# Reading a Basic Patch: An Antibody Fv Against Ribosomal Protein uL22

One phenylalanine stands out on the surface studied here. It is the only one in the site, and its neighbours are mostly lysines and arginines, with a proline close by. A binder therefore meets two kinds of chemistry side by side: a greasy aromatic ring and a crowd of positive charges. The target is the large ribosomal subunit protein uL22 from a Candidate Phyla bacterium. In the ribosome uL22 binds RNA, which fits its basic character.

Target sequence: MQAVAHTKYTRISSKKAVIVADLVRGMSIPEALNTLQFTPKKAARILYKLVHSATSNAISKIGETKLTEDDFIIKEIRVNGGPMIKRNQPRARGRAFLIRKRMSHITVVVETK

The phenylalanine is Phe38. Around it lie Asn34, Leu36 and Gln37 on one side, Pro40 and Lys41 in a loop, and Lys42, Arg45 and Tyr48 in a helix. Lys16 sits on another helix.

The binder was an antibody Fv, a VH paired with a VL, numbered sequentially along each chain.

Starting design, VH and VL: VH: EVQLVESGGGLIQPGGSLRLSCVVSGFSLSKYLMSWIRQAPGKGLEWVSVINAGGGAKYADSVKGRFTISRDSSQNTLYLQMNSLRAEDTAVYYCARHKFYFDAWGQGTLVTVSS VL: DIQMTQSPSPLSASVGDRVTITCQASQDIEDSLNWYQQKPGKAPKLLIHDATDLHAGVPSRFSGSGSGTDFTFTISSLQPEDIATYYCQQADSYPFTFGGGTKVEIK

Predicted structure:
Amino acid sequence: MQAVAHTKYTRISSKKAVIVADLVRGMSIPEALNTLQFTPKKAARILYKLVHSATSNAISKIGETKLTEDDFIIKEIRVNGGPMIKRNQPRARGRAFLIRKRMSHITVVVETK
Amino acid sequence: EVQLVESGGGLIQPGGSLRLSCVVSGFSLSKYLMSWIRQAPGKGLEWVSVINAGGGAKYADSVKGRFTISRDSSQNTLYLQMNSLRAEDTAVYYCARHKFYFDAWGQGTLVTVSS
Amino acid sequence: DIQMTQSPSPLSASVGDRVTITCQASQDIEDSLNWYQQKPGKAPKLLIHDATDLHAGVPSRFSGSGSGTDFTFTISSLQPEDIATYYCQQADSYPFTFGGGTKVEIK
Repeated sequence: MQAVAHTKYTRISSKKAVIVADLVRGMSIPEALNTLQFTPKKAARILYKLVHSATSNAISKIGETKLTEDDFIIKEIRVNGGPMIKRNQPRARGRAFLIRKRMSHITVVVETK
Repeated sequence: EVQLVESGGGLIQPGGSLRLSCVVSGFSLSKYLMSWIRQAPGKGLEWVSVINAGGGAKYADSVKGRFTISRDSSQNTLYLQMNSLRAEDTAVYYCARHKFYFDAWGQGTLVTVSS
Repeated sequence: DIQMTQSPSPLSASVGDRVTITCQASQDIEDSLNWYQQKPGKAPKLLIHDATDLHAGVPSRFSGSGSGTDFTFTISSLQPEDIATYYCQQADSYPFTFGGGTKVEIK
């Protein structure tokens, strides 16, 4: 039994997000949430919300009141780069504006143990 | 309204032990990290320890092995057990809640370690 | 450990002046930089988090800028109630560390 949560166009580079995703990939949900809480990176804040959301979605889908976070593991975390947001906009004039749009699409899949 | 109230400070001799308490209200301990931060008289701020909702903890090197952070969620209370106290542990000790920044602080409790 | 170097310390200014405090990190901390105000005898109070984001209820005369290693905190027009010591703090990695503080006084 699986459930998914996504976020798109998140302002974090995919490289930085992958580093944090690697910390928690395959963990039980309680362990993953604990690890993310102690990781003082923006990506950890984002992943914490996604893991929590995916788990809540899974519990809702099953509808059984006895299931808790302890019953789930992280099946998958995918981190993909967003579109080329920093295109050399002639109107943006200059490479400084190119720096801003490091973006990622992040997907978290949780499943029952 | 968020409140954090520290207690348990006082005068103690070097080598002694003391336990600080921080009673919280207005928020759930399960949603935040809780830290102790100290300030020696006339000095700056120093982070001491953090505990998460699951009981995992981290410590500053200066207190590792001597201090233990803990919590009792049923009483909404954070603790700092301080053993083998030294003169350099003299400070006002604050409890603070945070996720990535300390957005609520208690008033502090003074610990004085002196012969 | 990440060292945080704060300047000036201390600082005297007149009411209405623009006040600028700088903070330098010993390594790249991106925007993981917070600013706190501490009045005498009181606990610190969060003003700005993540380098630029004003905390709820904080007056708009306070602002922050910077990223990487160099950060600036500004009071656009100093008020008498702004007499305090200001601290920067990095939240990039444990142990979290604070700058040495800047005491702001009215001259």

Both the structures and the outcomes below come from a prediction model; nothing was measured in an assay. The model could not place the starting design on the target with confidence, so the earliest steps have few contacts to reason from. At each step, edits were made to the best design so far, called the template.

## The outer loops of VH and VL

The first step combined VH Ile51 to Pro, in CDR-H2, with VL Tyr94 to Asp, in CDR-L3. The pair was predicted to weaken binding, and the template stayed as it was. Neither design had a reliable pose, so no contact explains the result. It does suggest that adding an acid near a basic surface is not enough by itself.

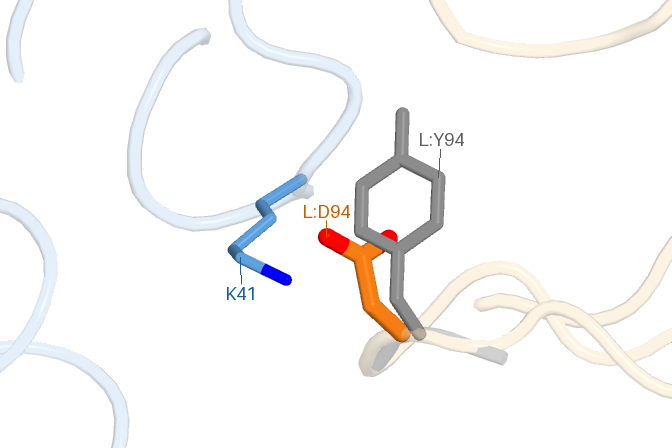
VL Tyr94 to Asp near target Lys41, with the old side chain in gray, the new one in orange and the target in blue. Throughout, dashed lines are the polar contacts of just the one model drawn; the text goes by what most predictions agree on, which may be fewer bonds.

The second step brought three edits: VH Leu33 to Ile in CDR-H1, VH Lys58 to Trp in CDR-H2, and VL Asp92 to Ile in CDR-L3. In our computational screen, the trio was predicted to weaken binding, and it was set aside. The model again gave no dependable contacts, before or after, so the cause stays open.

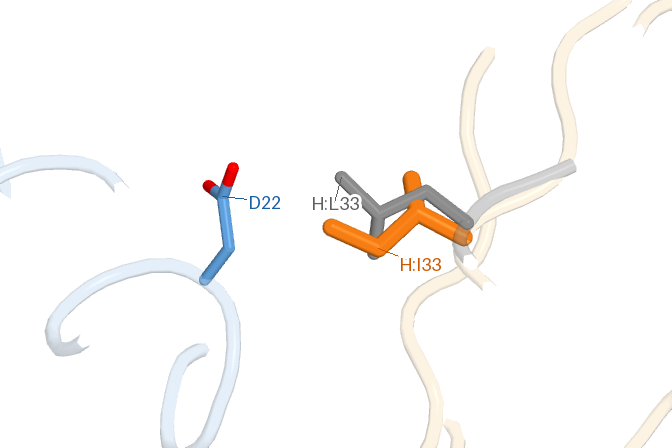
VH Leu33 to Ile, shown with target Asp22.

The third step paired VH Gly56 to Ser, in CDR-H2, with VH Lys99 to Leu, in CDR-H3. With both, the binder likely ranked above the template, and the two edits were carried forward. A confident pose now appeared. Ser56 rested against Phe38 of the target, and Leu99 lightly met Gln37. Removing a lysine's positive charge from a binder facing a basic patch plausibly helped, though the two edits were not separated.

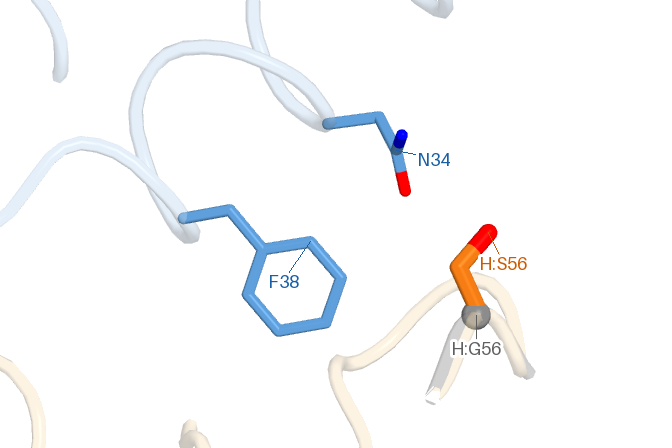
VH Gly56 to Ser, shown with target Asn34 and Phe38.

## VH Phe100 and the VL residues around it

The next step changed VH Phe100 to Leu in CDR-H3, together with VL Asp50 to Ala and VL Asp53 to Phe in CDR-L2. With these edits in place, the target was predicted to be engaged far worse than by the template, which was kept. In the template, Phe100 packed against Pro40, Ala44 and Arg45, while Asp50 formed a salt bridge with Arg45 and lay against Lys42. Asp53 had no lasting contact. The variant had no trustworthy pose. Alanine cannot carry the charge that paired with Arg45, which may be part of the loss.

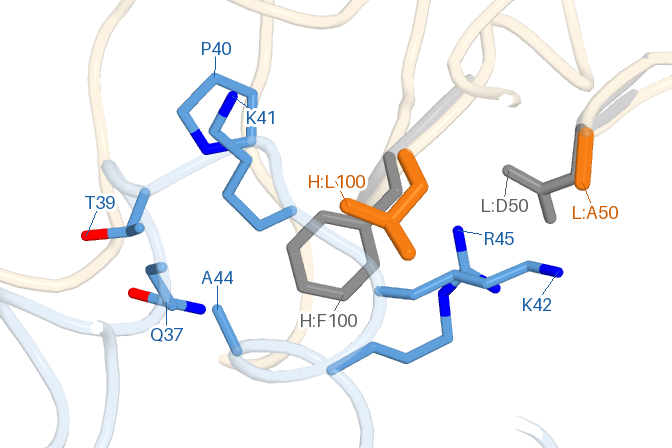
VH Phe100 to Leu and VL Asp50 to Ala, shown with target Gln37, Thr39, Pro40, Lys41, Lys42, Ala44 and Arg45.

Phe100 was then tested with a closer relative: VH Phe100 to Tyr, alongside VL Tyr94 to Ile. Relative to the template, the pair was predicted to weaken the association with the target by a large margin, and it was not kept. Phe100 had the same three neighbours as before, and Tyr94 packed on Pro40. Tyrosine keeps the ring but adds a polar hydroxyl, which may suit this greasy contact less well. The change at Tyr94 could equally be responsible.

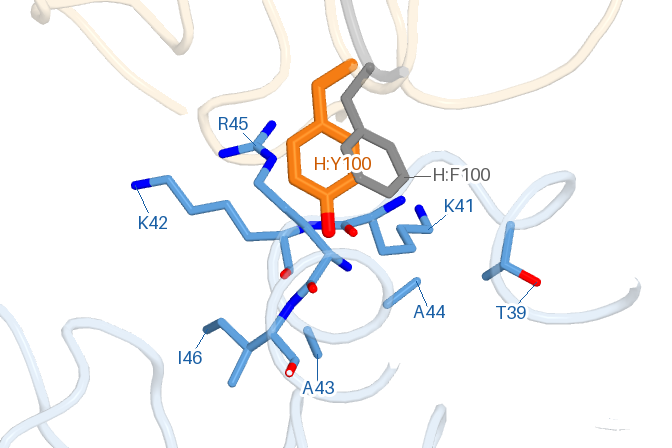
VH Phe100 to Tyr, shown with target Thr39, Lys41, Lys42, Ala43, Ala44, Arg45 and Ile46.

The following step combined VH Leu99 to Ile with VL Glu30 to Leu, in CDR-L1, and VL Phe96 to Arg, in CDR-L3. These edits were predicted to weaken binding severely, and the template stood. Before the change, Glu30 formed a salt bridge with Lys16, Phe96 packed on Pro40, and Leu99 only grazed Gln37. Leucine gives up the negative charge that faced Lys16, and arginine adds a positive one to an already basic neighbourhood. Either could plausibly hurt.

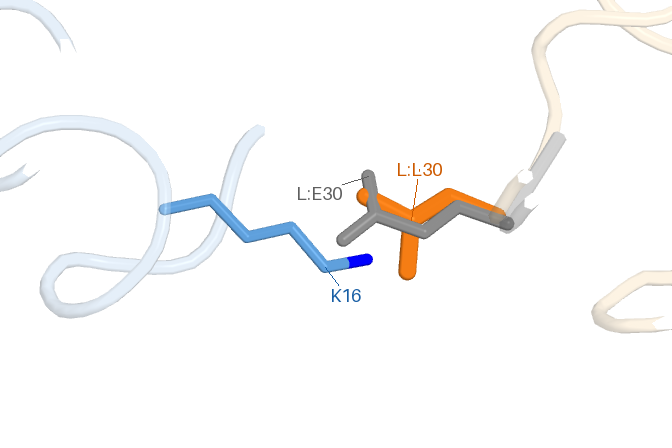
VL Glu30 to Leu, shown with target Lys16.

## The VL loops and the tip of CDR-H3

Next came VL Asp53 to Asn, with VL Asp92 to Trp. In our computational screen, the pair was predicted to weaken binding, so it was dropped. Asp53 had no settled partner on the target. Asp92 did: it formed a salt bridge with Lys41, and its backbone made a hydrogen bond to the same residue. Tryptophan has no charge to offer that lysine, a likely contributor.

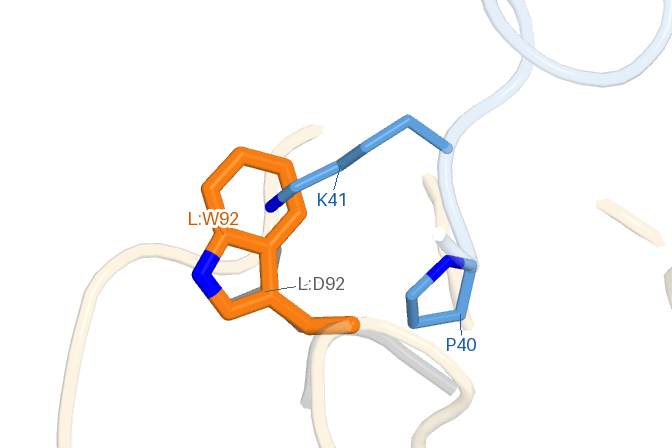
VL Asp92 to Trp, shown with target Pro40 and Lys41.

Glu30 returned in the next step, as VL Glu30 to Asp, with VL Ser32 to Asp beside it in CDR-L1. With both, the binder likely ranked far below the template, which remained in use. Glu30 still held its salt bridge with Lys16 in the template, while Ser32 had no stable contact. Aspartate keeps the charge of glutamate but is shorter, so reach toward Lys16 may matter as well as charge.

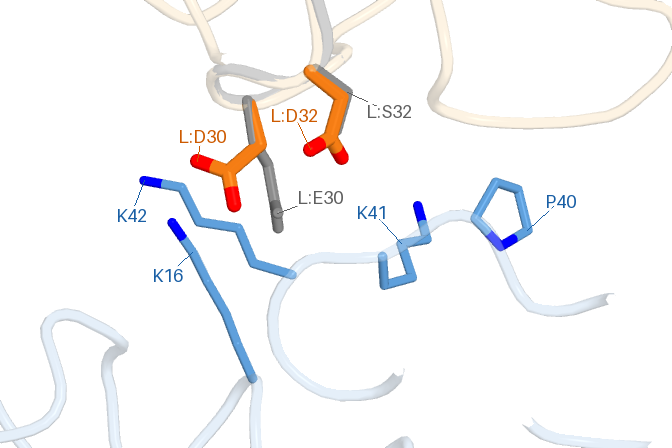
VL Glu30 to Asp and VL Ser32 to Asp, shown with target Lys16, Pro40, Lys41 and Lys42.

Three edits followed: VH His98 to Leu in CDR-H3, with VL Ala91 to Met and VL Ser93 to Ala in CDR-L3. With these in place, the target was predicted to be engaged far better than by the template, and all three were carried forward. Their own contacts hardly changed. Residue 98 still met nothing on the target, and residues 91 and 93 still only brushed Pro40. What moved was the whole pose. Leu99 now packed on Gln37 and Tyr48, and Phe100 gained Leu36. In exchange, VH Asn52 lost a hydrogen bond to Asn34, and Asp92 lost its salt bridge with Lys41. The fuller burial of greasy CDR-H3 side chains may explain the gain, but no single edit can be credited.

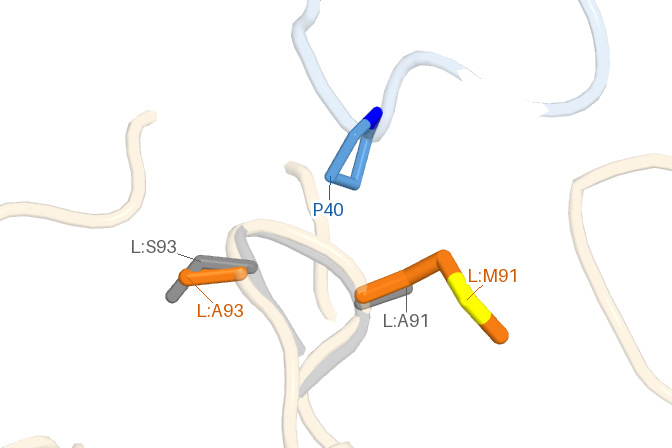
VL Ala91 to Met and VL Ser93 to Ala, shown with target Pro40.

In the new template, Glu30 was changed again: VL Glu30 to Tyr, with VL Tyr94 to Thr. Relative to the template, the pair was predicted to weaken the association with the target by a wide margin, and it was rejected. Glu30 had kept its salt bridge with Lys16 and also lay against Lys42. Tyr94 packed on Pro40, and its side chain made a hydrogen bond to the backbone of Phe38. Tyrosine at 30 has no negative charge for Lys16, a probable part of the cost.

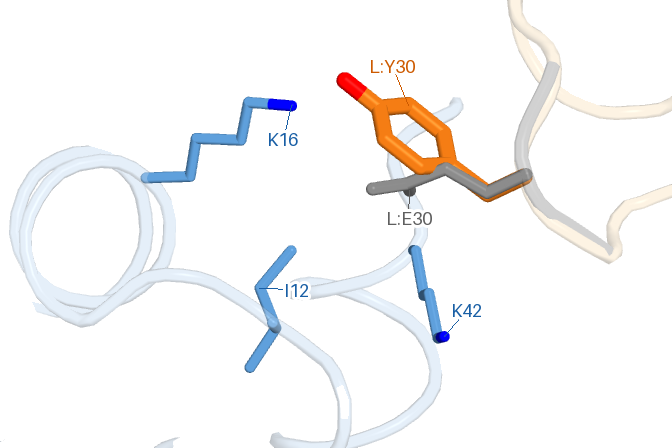
VL Glu30 to Tyr, shown with target Ile12, Lys16 and Lys42.

## The CDR-H2 loop

Attention now moved to VH, with Ala53 to Leu and Gly54 to Ser. The pair was predicted to improve binding, and both edits joined the template. Ala53 had only skimmed Asn34, and Gly54 had touched nothing. Afterwards, Leu53 packed on Asn34 while its backbone made a hydrogen bond to it, and Ser54 made another hydrogen bond to the same residue. Nearby, Asn52 came to pack on Asn34, and VL Asp50 on Arg45. A larger side chain beside a small polar one seems to suit this spot, though the edits were tested only together.

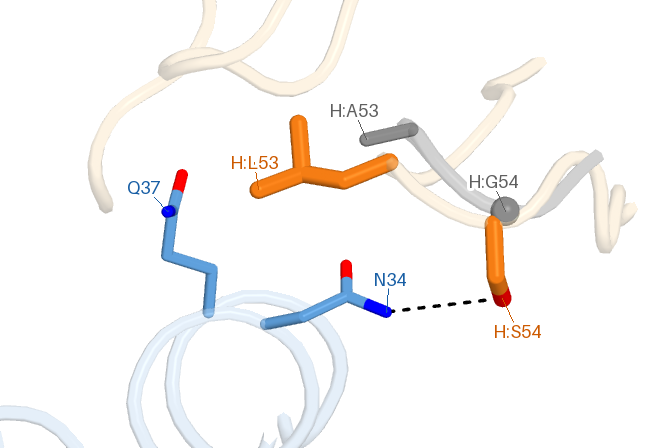
VH Ala53 to Leu and VH Gly54 to Ser, shown with target Asn34 and Gln37.

The same loop was edited again, with VH Asn52 to His and VH Ser54 to Leu. In our computational screen, the pair was predicted to weaken binding, and the template was kept. His52 still packed on Asn34 and Phe38 and even gained a hydrogen bond to Thr35. Leu54 packed on Glu31 instead of bonding to Asn34. Ser56 lost Phe38, and VL Asp31 lost its packing on Lys42. Leucine's side chain cannot form a hydrogen bond, so the change at 54 is a reasonable suspect.

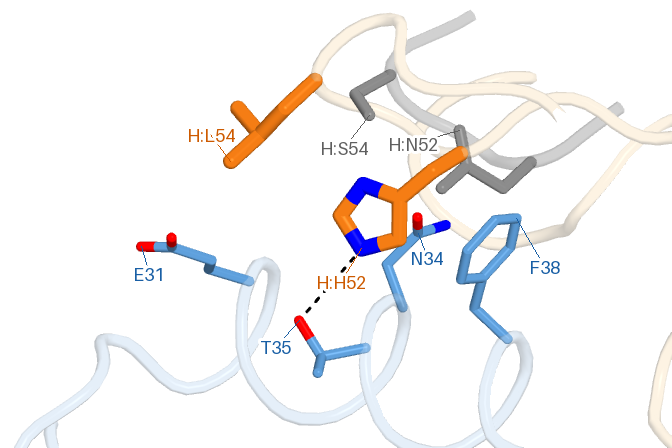
VH Asn52 to His and VH Ser54 to Leu, shown with target Glu31, Asn34, Thr35 and Phe38.

A further edit at the same position, VH Asn52 to Pro, came with VL Asp50 to Tyr. With both, the binder likely ranked below the template, which was retained. Pro52 kept Phe38 but lost Asn34. Tyr50 still packed on Arg45, without the salt bridge. VH Val50 gained Phe38 and the backbone of Ser54 gained a hydrogen bond to Asn34, while Ser56 lost Phe38 and VL Ser32 lost a hydrogen bond to Arg45. The missing charge pair at Arg45 may have outweighed the gains.

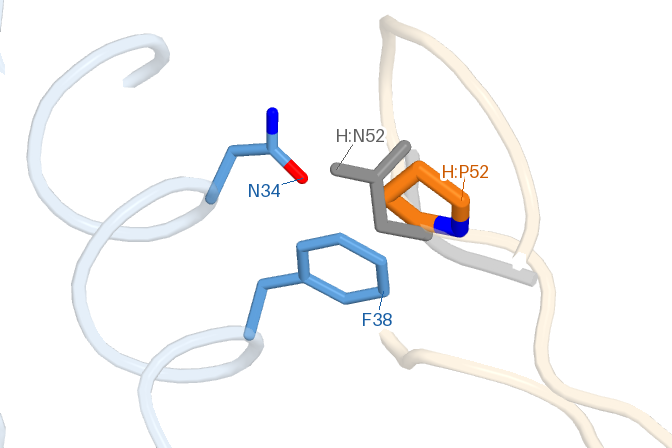
VH Asn52 to Pro, shown with target Asn34 and Phe38.

## Charged and greasy contacts across both chains

Two VL acids were then lengthened: Asp53 to Glu and Asp92 to Glu. With these in place, the target was predicted to be engaged about as well as by the template, so the template did not change. Glu53 still met nothing. Glu92 formed a salt bridge with Lys41, where Asp92 had only brushed Lys41 and Pro40. That new charge pair brought no predicted benefit, and the contacts do not show why.

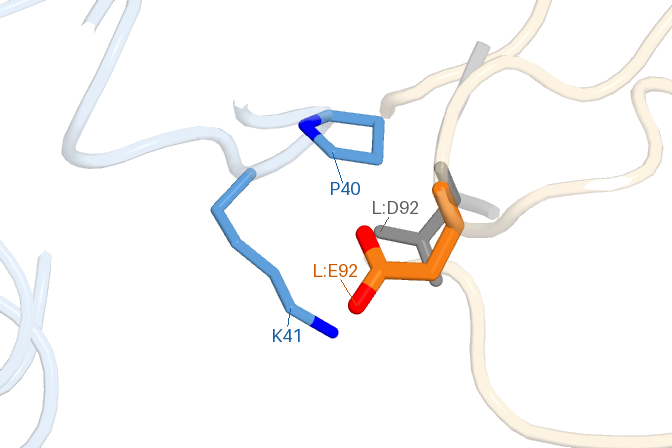
VL Asp92 to Glu, shown with target Pro40 and Lys41.

Next, three VH edits were made: Leu33 to Thr, Ala57 to Trp and Leu99 to Val. Relative to the template, they were predicted to weaken the association with the target greatly, and none was kept. Leu33 had packed on Gln37 and Phe38, with a backbone hydrogen bond to Gln37; Thr33 only grazed both. Leu99 had packed on Gln37 and Tyr48, and Val99 barely reached them. Trp57 met Phe38 no better than Ala57 had. Smaller side chains at 33 and 99 probably left less greasy contact.

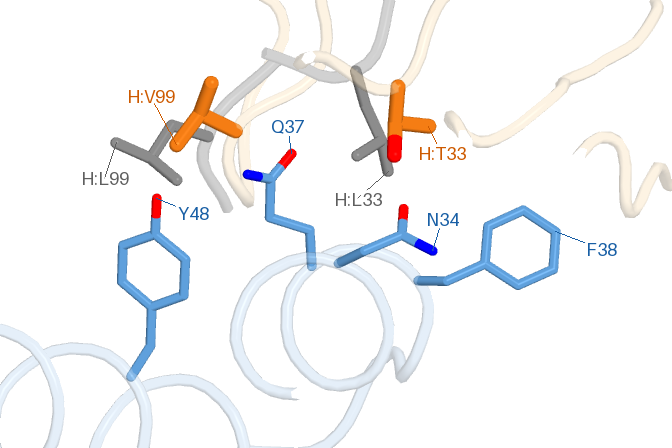
VH Leu33 to Thr and VH Leu99 to Val, shown with target Asn34, Gln37, Phe38 and Tyr48.

The following step joined VH Ala57 to Gly with VL Asp31 to Leu. The pair was predicted to weaken binding by a large amount, and the template held. Asp31 had formed salt bridges with both Lys42 and Arg45; Leu31 merely touched Lys42. Gly57 lost a faint contact with Phe38, Ser56 lost its packing there, and VL Ser32 lost its hydrogen bond to Arg45. Losing an acid that served two basic residues is the likeliest cause.

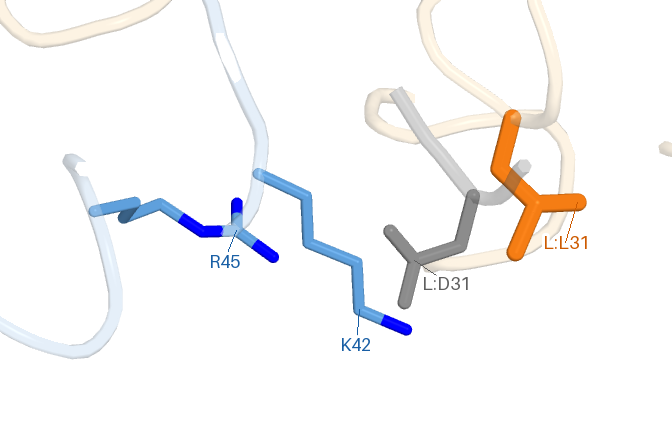
VL Asp31 to Leu, shown with target Lys42 and Arg45.

Then came VH Leu53 to Ala, VL Ser32 to Asp and VL Tyr94 to Phe. In our computational screen, the trio was predicted to weaken binding drastically, and it was discarded. The template had Leu53 on Asn34, Ser32 hydrogen-bonded to Arg45, and Tyr94 hydrogen-bonded through its side chain to the backbone of Phe38. Phenylalanine keeps the ring but has no hydroxyl, so it cannot make that last bond. The variant had no reliable pose, and the three effects cannot be divided.

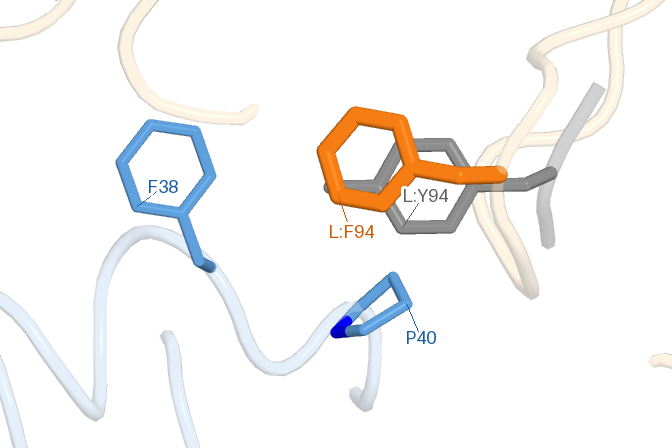
VL Tyr94 to Phe, shown with target Phe38 and Pro40.

## The assembled interface

The overall best was the design that took in VH Leu53 and Ser54, on top of VH Ser56, Leu98 and Leu99 and VL Met91 and Ala93. It was predicted to bind far better than the start, with a pose of moderate confidence.

Final design, VH and VL: VH: EVQLVESGGGLIQPGGSLRLSCVVSGFSLSKYLMSWIRQAPGKGLEWVSVINLSGSAKYADSVKGRFTISRDSSQNTLYLQMNSLRAEDTAVYYCARLLFYFDAWGQGTLVTVSS VL: DIQMTQSPSPLSASVGDRVTITCQASQDIEDSLNWYQQKPGKAPKLLIHDATDLHAGVPSRFSGSGSGTDFTFTISSLQPEDIATYYCQQMDAYPFTFGGGTKVEIK

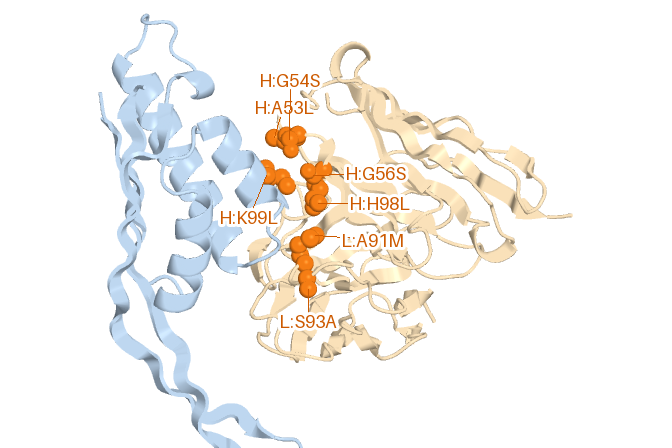
The whole final complex, with the target in pale blue, the binder in pale orange and the side chains that differ from the start as orange spheres.

## What this target wants from a binder

The predictions favor a greasy VH centre flanked by an acidic VL. In VH, Phe100 sits among Leu36, Gln37, Ala44, Arg45 and Tyr48, and designs with leucine or tyrosine there fell far behind. Leucine is favored at 33 and 99, where the other side chains tried after it, isoleucine at both, threonine at 33 and valine at 99, all came in losing combinations. In CDR-H2, the favored set is Asn52, Leu53 and Ser54 around Asn34, with Ser56 against Phe38.

In VL, the basic residues call for acids of the right length: Glu30 for Lys16, Asp31 for Lys42 and Arg45, and Asp50 for Arg45. Every replacement tried at these three positions lowered the predicted ranking. Position 92 is more forgiving, since glutamate did about as well as aspartate, while isoleucine and tryptophan appeared in weaker designs. Tyr94 is best left alone, as it offers both a ring for Pro40 and a hydrogen bond to the backbone of Phe38. Phe96 also belongs against Pro40.

What to avoid is uncharged side chains in place of the key acids, added positive charge facing the basic patch, and acids placed without regard to position: aspartate at VL 32 or 94 appeared only in designs that lost ground. Most edits were tested in company, so these remain leanings of the model, not proven rules for each residue.